Q: The target is thioredoxin, with this sequence: MAGYIELTEQNFEETIKSGVVMVDFWAPWCGPCRMIAPVIDKLAEDYAGKAKICKVNTDEQQDLASKFGIRSIPTIYFYKNGEKVDEMIGAANEQAFKEKIDGLL

The starting design is a 92-residue minibinder: SAILRFHTLLLFEPEEGIDGEDKRELLRRVDELADKLERGRTREEAERFAREARRIREDLRRRMRGGEMPEELRESLEEFVEAFREHARELR

Folding the sequences together gives this model.
């Protein structure tokens, strides 16, 4: 059971348009991406109703990854009301993600 | 996606495998080439990009410490080079 939102070209803009949104760009071959996956799952539970926790599978959404110039993964984007306001590159611990989200709420 | 995989694996290669300054230089060249690939539309440009991709491959092989490149990095490097070769071929 995944609490996060899967983003595609079709739902990306509508999803990031409002509220606080965290987007994890990842791929199955990416070790550090797999290491943070449990943290992303927990954030989706902890922030339900407060922030949208999302993932983009860059293998399945290559045009979307290209549109944003994603050169390495994991790359994490943070949006507030449609505006990209922060990003993180590489793996991080749960506290680092929480601090970013909480600062935007 | 071949560019993303290669860039990611090289970025996370530890300094025991490749000197940090060499890694940064190679990553900068990969980024420049990726940007050019999105903009370049002539056969001549595509051939130059493919040659540069091959030069990046040779330079990385020379700079890897310990003599061996990890398998995933090697595979991604070959996919990276092939992506540019395919681009050049499509413009013929």
């Amino acid at each position: 059971m995944a609490g996060y939102i899967e983003l595609t070209e079709q739902n990306f803009e509508e999803t990031i348009k409002s509220g606080v949104v965290m987007v994890d760009f990842w791929a199955p071959w990416c070790g550090p991406c797999r290491m943070i996956a449990p943290v992303i799952d927990k954030l989706a539970e902890d922030y339900a109703g407060k922030a949208k926790i999302c993932k983009v599978n860059t293998d399945e959404q290559q045009d979307l990854a290209s549109k944003f110039g994603i050169r390495s993964i994991p790359t994490i984007y943070f949006y507030k009301n449609g505006e990209k306001v922060d990003e993180m590159i590489g793996a991080a611990n749960e506290q680092a993600f929480k601090e970013k989200i909480d600062g935007l709420l | 996606s071949a560019i993303l995989r290669f860039h990611t694996l090289l970025l996370f290669e530890p300094e025991e495998g490749i000197d940090g300054e060499d890694k940064r230089e190679l990553l900068r060249r990969v980024d420049e080439l990726a940007d050019k690939l999105e903009r370049g539309r002539t056969r001549e440009e595509a051939e130059r990009f493919a040659r540069e991709a091959r030069r990046i491959r040779e330079d990385l092989r020379r700079r890897m410490r310990g003599g061996e490149m990890p398998e995933e990095l090697r595979e991604s490097l070959e996919e990276f080079v092939e992506a540019f070769r395919e681009h050049a071929r499509e413009l013929r």

Where do they meet?

A: Every structure and binding effect here is predicted by computation, and none is measured. The site is mostly target loops, including Trp29, Thr58 and the stretch from Ile70 to Pro74, along with Pro32 on a helix. The binder lays its first helix across this surface, while its second helix faces target Arg71.

Q: What does the swap E38D do?

A: Binder Glu38, on helix 2, only grazes target Ser66 and Arg71. Shortening it is expected to make little difference, so the starting design remains the incumbent, the best so far. Asp38 keeps no lasting contact, which suggests there is little to lose here.

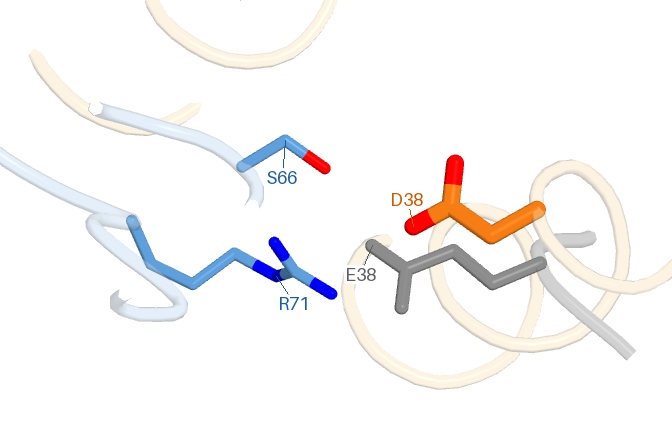
E38D beside target Ser66 and Arg71, with the old side chain gray, the new one orange and target residues blue. In every panel, a dashed line is a polar contact in that particular model; the discussion ignores those that don't recur across predictions.

Q: And D31W, on the same helix?

A: Binder Asp31 forms a salt bridge with target Arg71. The swap is expected to hurt and is dropped. The variant cannot be placed reliably on the target, but losing the charge pair is a plausible cause.

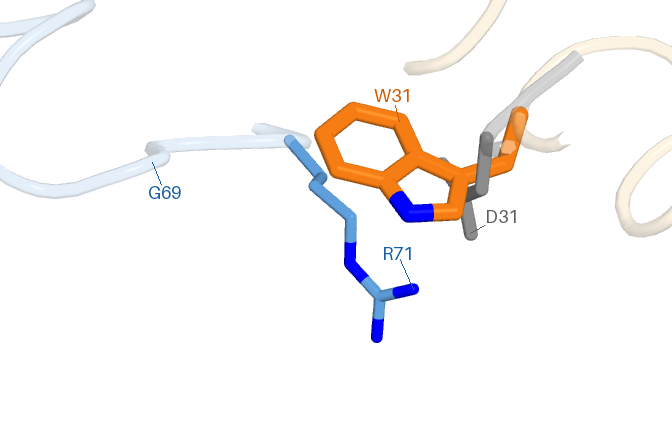
D31W with target Gly69 and Arg71.

Q: What about S1N?

A: Ser1, in a loop at the binder's tip, brushes target Asp59 and Gln62. Predicted binding stays about level, and the incumbent stands. Asn1 only skims target Gln62, so the position seems peripheral.

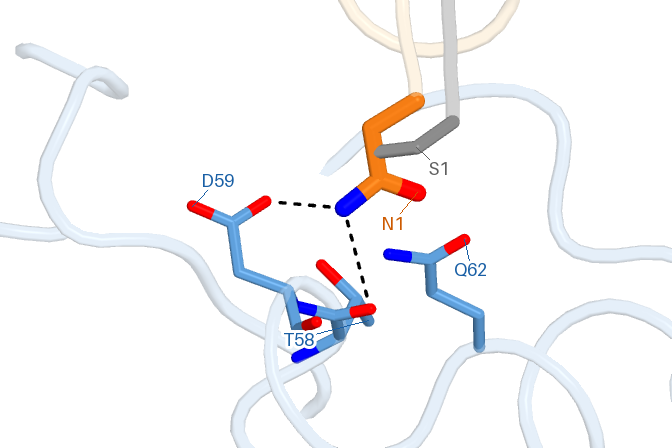
S1N near target Thr58, Asp59 and Gln62.

Q: How does F12Y fare?

A: Binder Phe12, on helix 1, rests against target Pro32. This step is expected to help greatly and gives a new incumbent. Tyr12 keeps that contact, adds target Pro74 and hydrogen-bonds to the backbone of target Ile73. Tyrosine differs only by a hydroxyl, which probably anchors the ring to the loop's backbone while the prolines give it nonpolar surfaces to lie against.

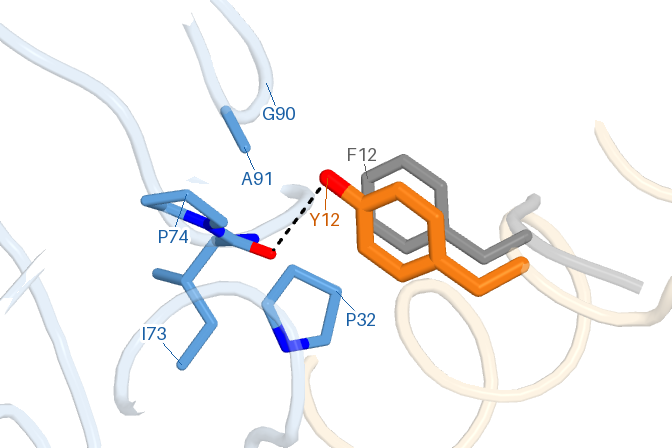
F12Y among target Pro32, Ile73, Pro74, Gly90 and Ala91.

Q: What happens with H7R and G17E together?

A: Binder His7, on helix 1, lies against target Arg71 and hydrogen-bonds to its backbone, while Gly17, in a binder loop, has no stable target partner. The pair is expected to help, and both swaps join the incumbent. Arg7 still touches Arg71 but lacks the hydrogen bond, Glu17 finds no partner, and a salt bridge that binder Glu38 makes to Arg71 in the previous incumbent disappears. These contacts do not explain the gain, and neither swap can be credited alone.

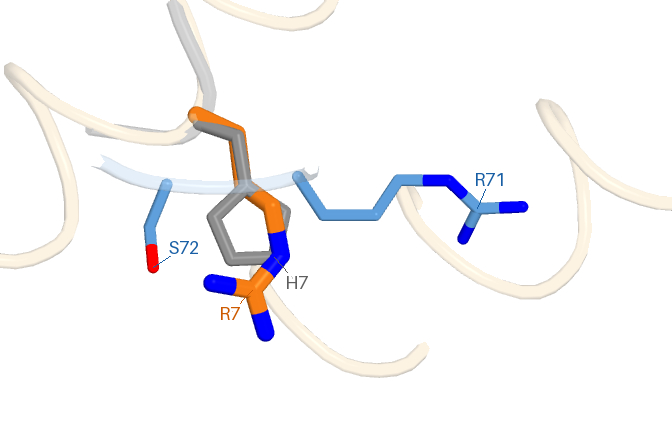
H7R beside target Arg71 and Ser72.

Q: And D31H with E72S?

A: Binder Asp31 has its salt bridge to target Arg71, and binder Glu72, on helix 4, just reaches target Trp29. Together the swaps are expected to hurt badly, so neither stays. His31 touches Arg71 without the bridge, and Ser72 makes no regular contact. A mostly neutral histidine is probably a poor substitute for the carboxylate, though the other swap may contribute.

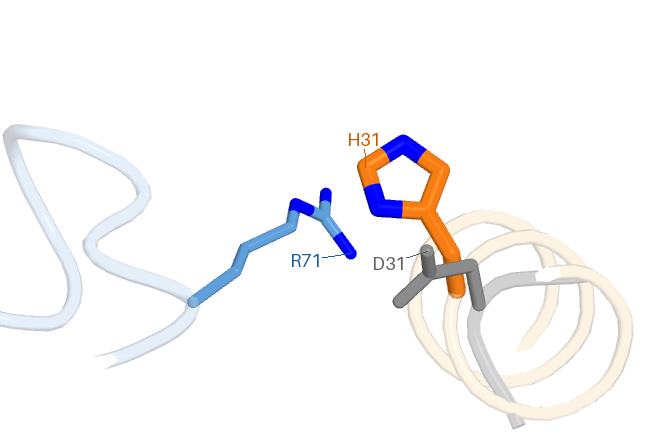
D31H with target Arg71.

Q: What does R55E change?

A: Binder Arg55, on helix 3, has no persistent contact with the target. Reversing its charge is expected to be roughly neutral, and the incumbent holds. Glu55 is equally uninvolved, presumably because it lies away from the site.

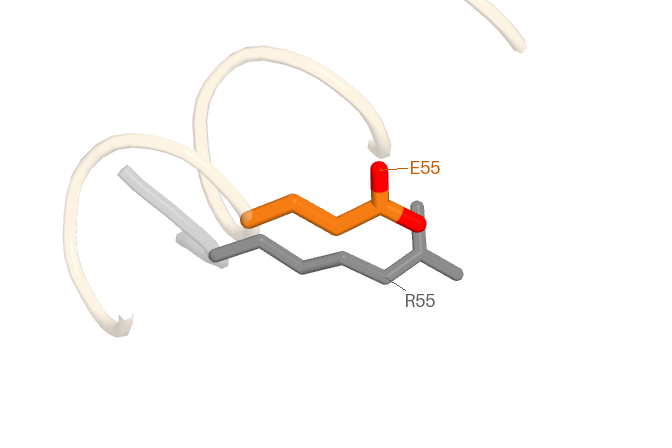
R55E, with no target residue near enough to draw.

Q: And D19E?

A: Asp19 sits in a binder loop without a regular target partner. No real change in binding is expected, and the swap is not kept. Glu19 also stays free. The bridge from binder Glu38 to target Arg71 returns, apparently to little effect.

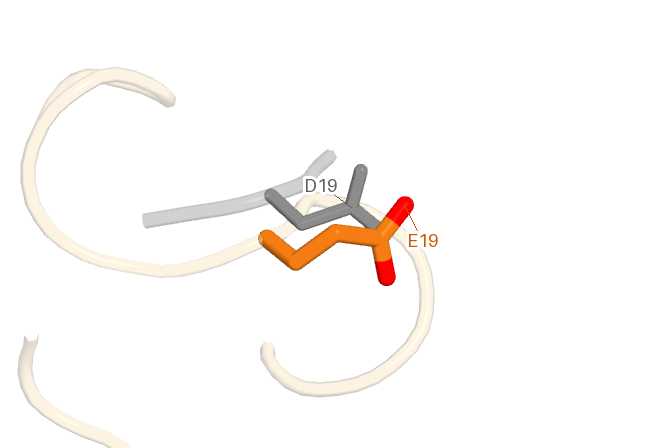
D19E, with no target residue within drawing range.

Q: What about L4W with R7A, on helix 1?

A: Binder Leu4 nestles among target Thr58, Ile70, Arg71 and Ser72, and binder Arg7 leans on Arg71. This step is expected to hurt severely and is discarded. The binder docks differently, with Trp4 against target Trp29, Cys30 and Pro32, and Ala7 against Trp29. Tryptophan may be too large for the leucine's niche, but trimming Arg7 could also drive the shift.

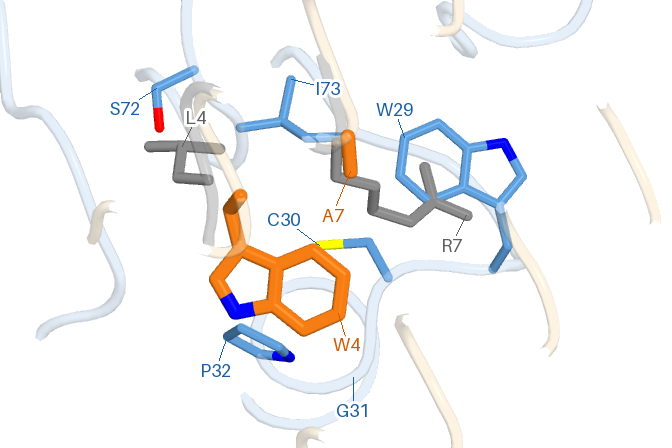
L4W and R7A, with the old binder overlaid on the new pose, near target Trp29, Cys30, Pro32, Ser72 and Ile73.

Q: And L4Y with R7Y?

A: Again binder Leu4 starts between target Thr58 and the Ile70 to Ser72 stretch, with Arg7 on target Arg71. The tyrosines are expected to hurt a great deal, leaving the incumbent in place. Tyr4 meets target Trp29, Thr58, Ile70, Arg71 and Ile73 and hydrogen-bonds to the side chain and backbone of Thr58, while Tyr7 meets Arg71 and Ser72. These contacts look favorable and do not account for the loss.

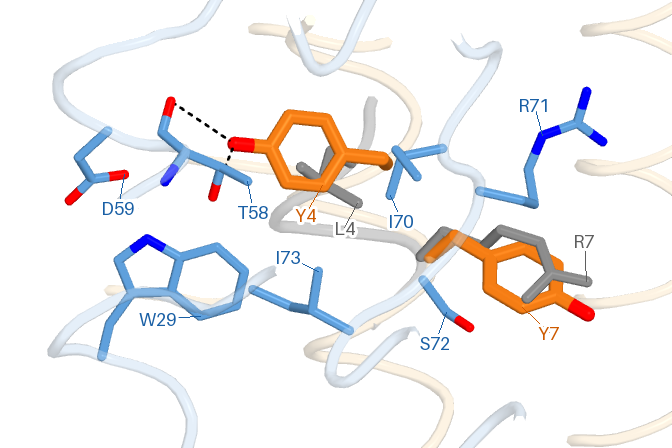
L4Y and R7Y among target Trp29, Thr58 and Ile70 through Ile73.

Q: What comes of L9W with A34L?

A: Binder Leu9, on helix 1, grazes target Trp29, and binder Ala34, on helix 2, grazes target Arg71. Enlarging both is expected to hurt, so neither is adopted. Each now sits more fully against its partner, and Arg71 gains a backbone hydrogen bond with binder Asp31 and a salt bridge with binder Glu38. The cause is unclear, but added contact evidently need not improve a design.

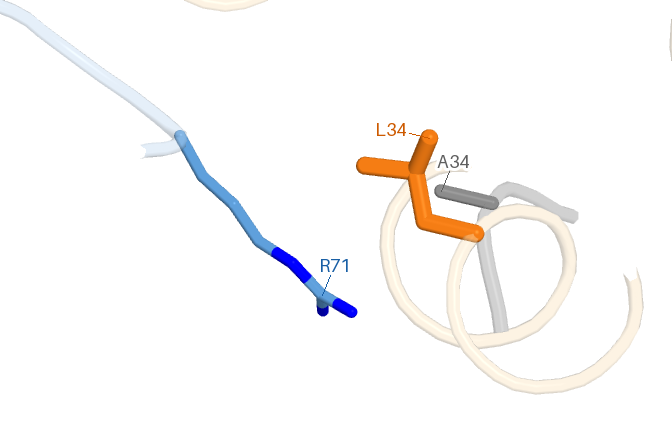
A34L beside target Arg71.

Q: How about R7Q with Y12R?

A: Binder Arg7 touches target Arg71, while binder Tyr12 spans target Pro32 and Pro74 and bonds to the Ile73 backbone. The combination is expected to hurt sharply and is set aside. No dependable binding arrangement emerges. Given the earlier gain from Tyr12, its removal is a likely cause, although this step does not isolate it.

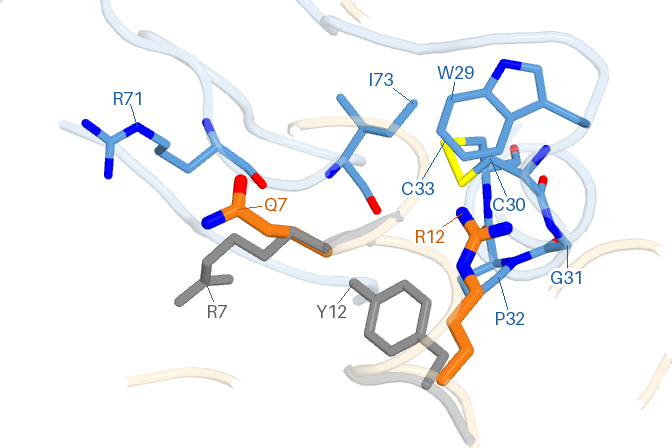
Y12R and R7Q, overlaid on the earlier design's pose, near target Trp29, Pro32, Arg71 and Ile73.

Q: And R5E with L11N?

A: On binder helix 1, Arg5 lies against target Trp29 and Leu11 lightly meets target Ser72. These swaps are expected to hurt heavily, and the incumbent stays. The variant's placement is too uncertain to assign contacts. An aromatic face generally suits arginine's positive charge better than glutamate's negative one, but asparagine could also weaken the helix.

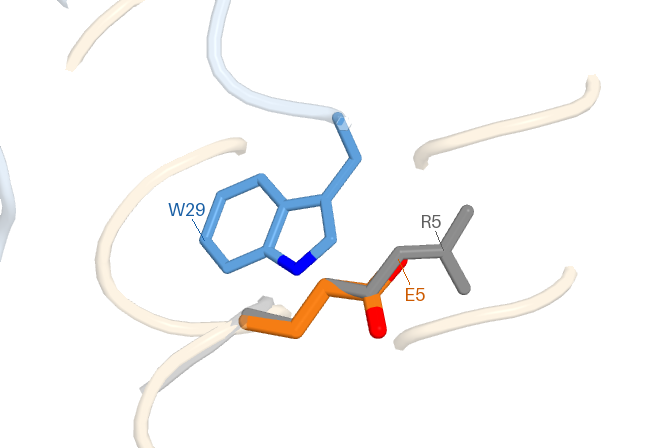
R5E with target Trp29.

Q: What about R5V with D31W?

A: Binder Arg5 contacts target Trp29, and binder Asp31 pairs with target Arg71. Replacing both is expected to hurt greatly, so both remain. Again there is no trustworthy pose, perhaps because two separate holds on the target are disturbed at once.

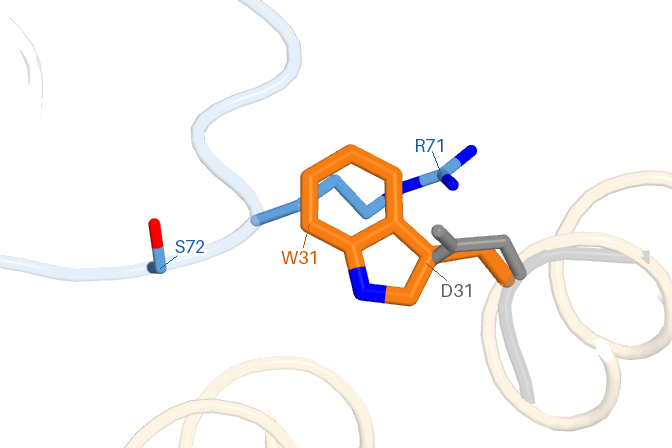
D31W, overlaid on the earlier design's pose, with target Arg71 and Ser72.

Q: What does R5Y do alone?

A: Binder Arg5 starts against target Trp29. Tyrosine is expected to hurt and is not carried forward. Tyr5 still touches Trp29, so arginine's charge or flexibility may matter beyond simple contact.

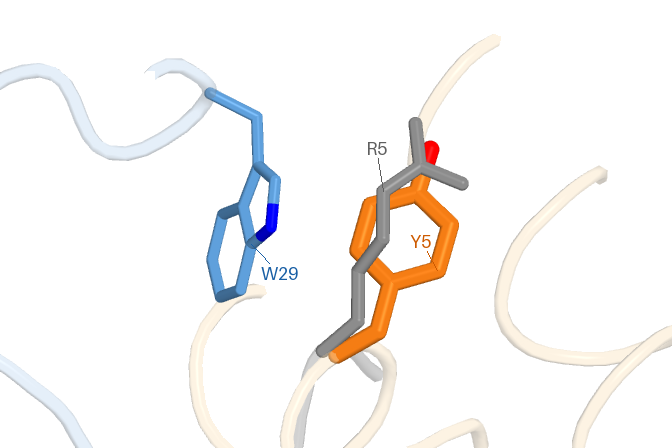
R5Y beside target Trp29.

Q: And D31W alone, on the present incumbent?

A: Binder Asp31 still bridges to target Arg71. Here the swap is expected to hurt severely, and it is rejected. Trp31 rests on Arg71, but a neutral ring apparently cannot replace the attraction between opposite charges.

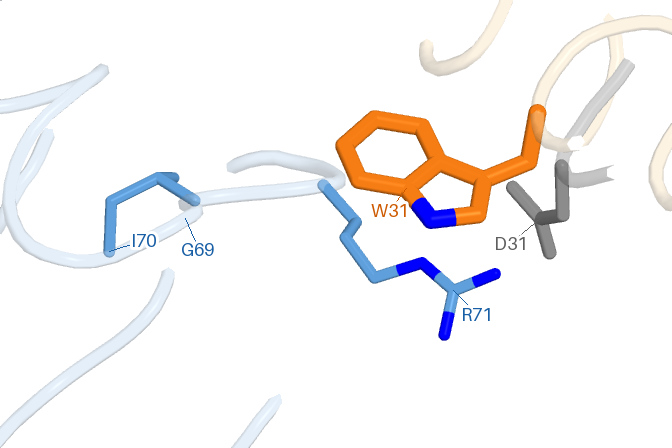
D31W near target Gly69, Ile70 and Arg71.

Q: How does T8W turn out?

A: Binder Thr8, on helix 1, fits against target Trp29 and Ile73 and hydrogen-bonds to the latter's backbone. The swap is expected to hurt badly, so threonine stays. The variant has no reliable placement. Tryptophan removes the hydroxyl and probably crowds a closely fitting spot.

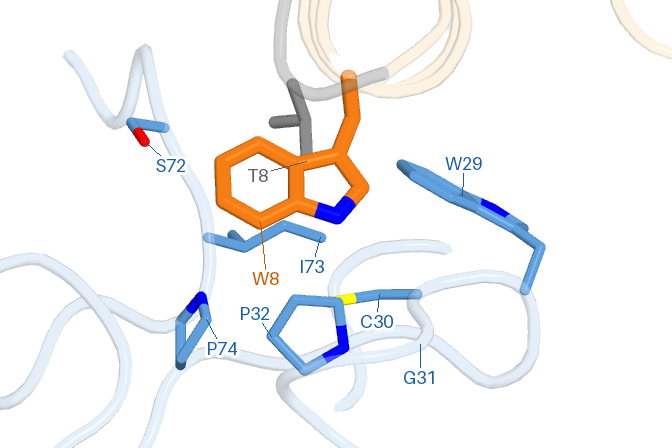
T8W among target Trp29, Pro32, Ser72, Ile73 and Pro74.

Q: And R5W?

A: Binder Arg5 has target Trp29 as its partner. This step is expected to hurt a great deal, and the incumbent is unchanged. Trp5 keeps the contact, which suggests, as with tyrosine, that a rigid neutral ring serves less well than a flexible, positive side chain.

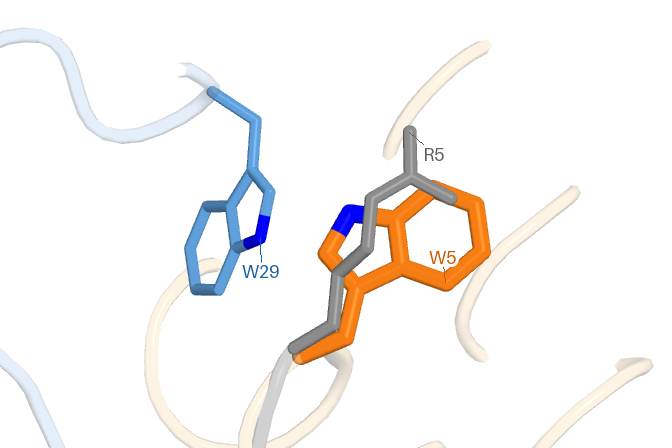
R5W with target Trp29.

Q: Which design is best overall?

A: It carries F12Y, H7R and G17E: SAILRFRTLLLYEPEEEIDGEDKRELLRRVDELADKLERGRTREEAERFAREARRIREDLRRRMRGGEMPEELRESLEEFVEAFREHARELR

It is predicted to be far better than the start, with moderate confidence in the modelled interface.

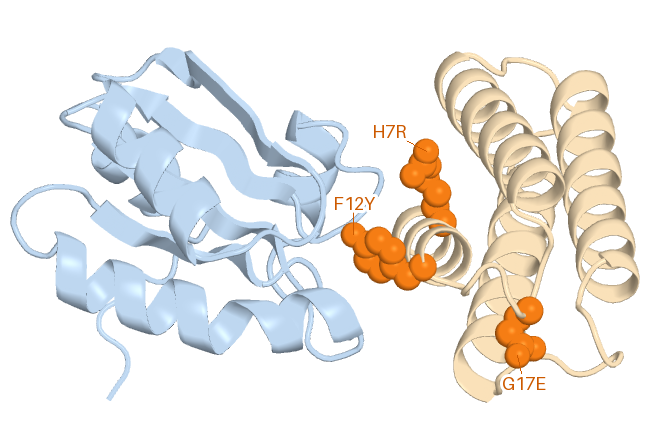
The whole complex, with the target pale blue, the binder pale orange and the side chains changed by H7R, F12Y and G17E as orange spheres.

Q: What does this target want from a binder?

A: The predictions favor a helix that offers hydroxyls to the backbone of target Ile73, from a compact Thr8 and from Tyr12, whose ring also meets target Pro32 and Pro74. Tyr12 is the only gain traced to a single swap. They also favor a flexible, positive Arg5 against target Trp29 and a medium-sized, nonpolar Leu4 by target Thr58 and Ile70, though position 4 changes only in pairs. Around target Arg71, the best design places Arg7 and salt bridges from Asp31 and Asp35, the latter untested.

The predictions disfavor removing the acid at binder position 31, putting aromatic rings at 5, and adding bulk at 8 and probably 4. Single swaps at 1, 19, 38 and 55 make little predicted difference.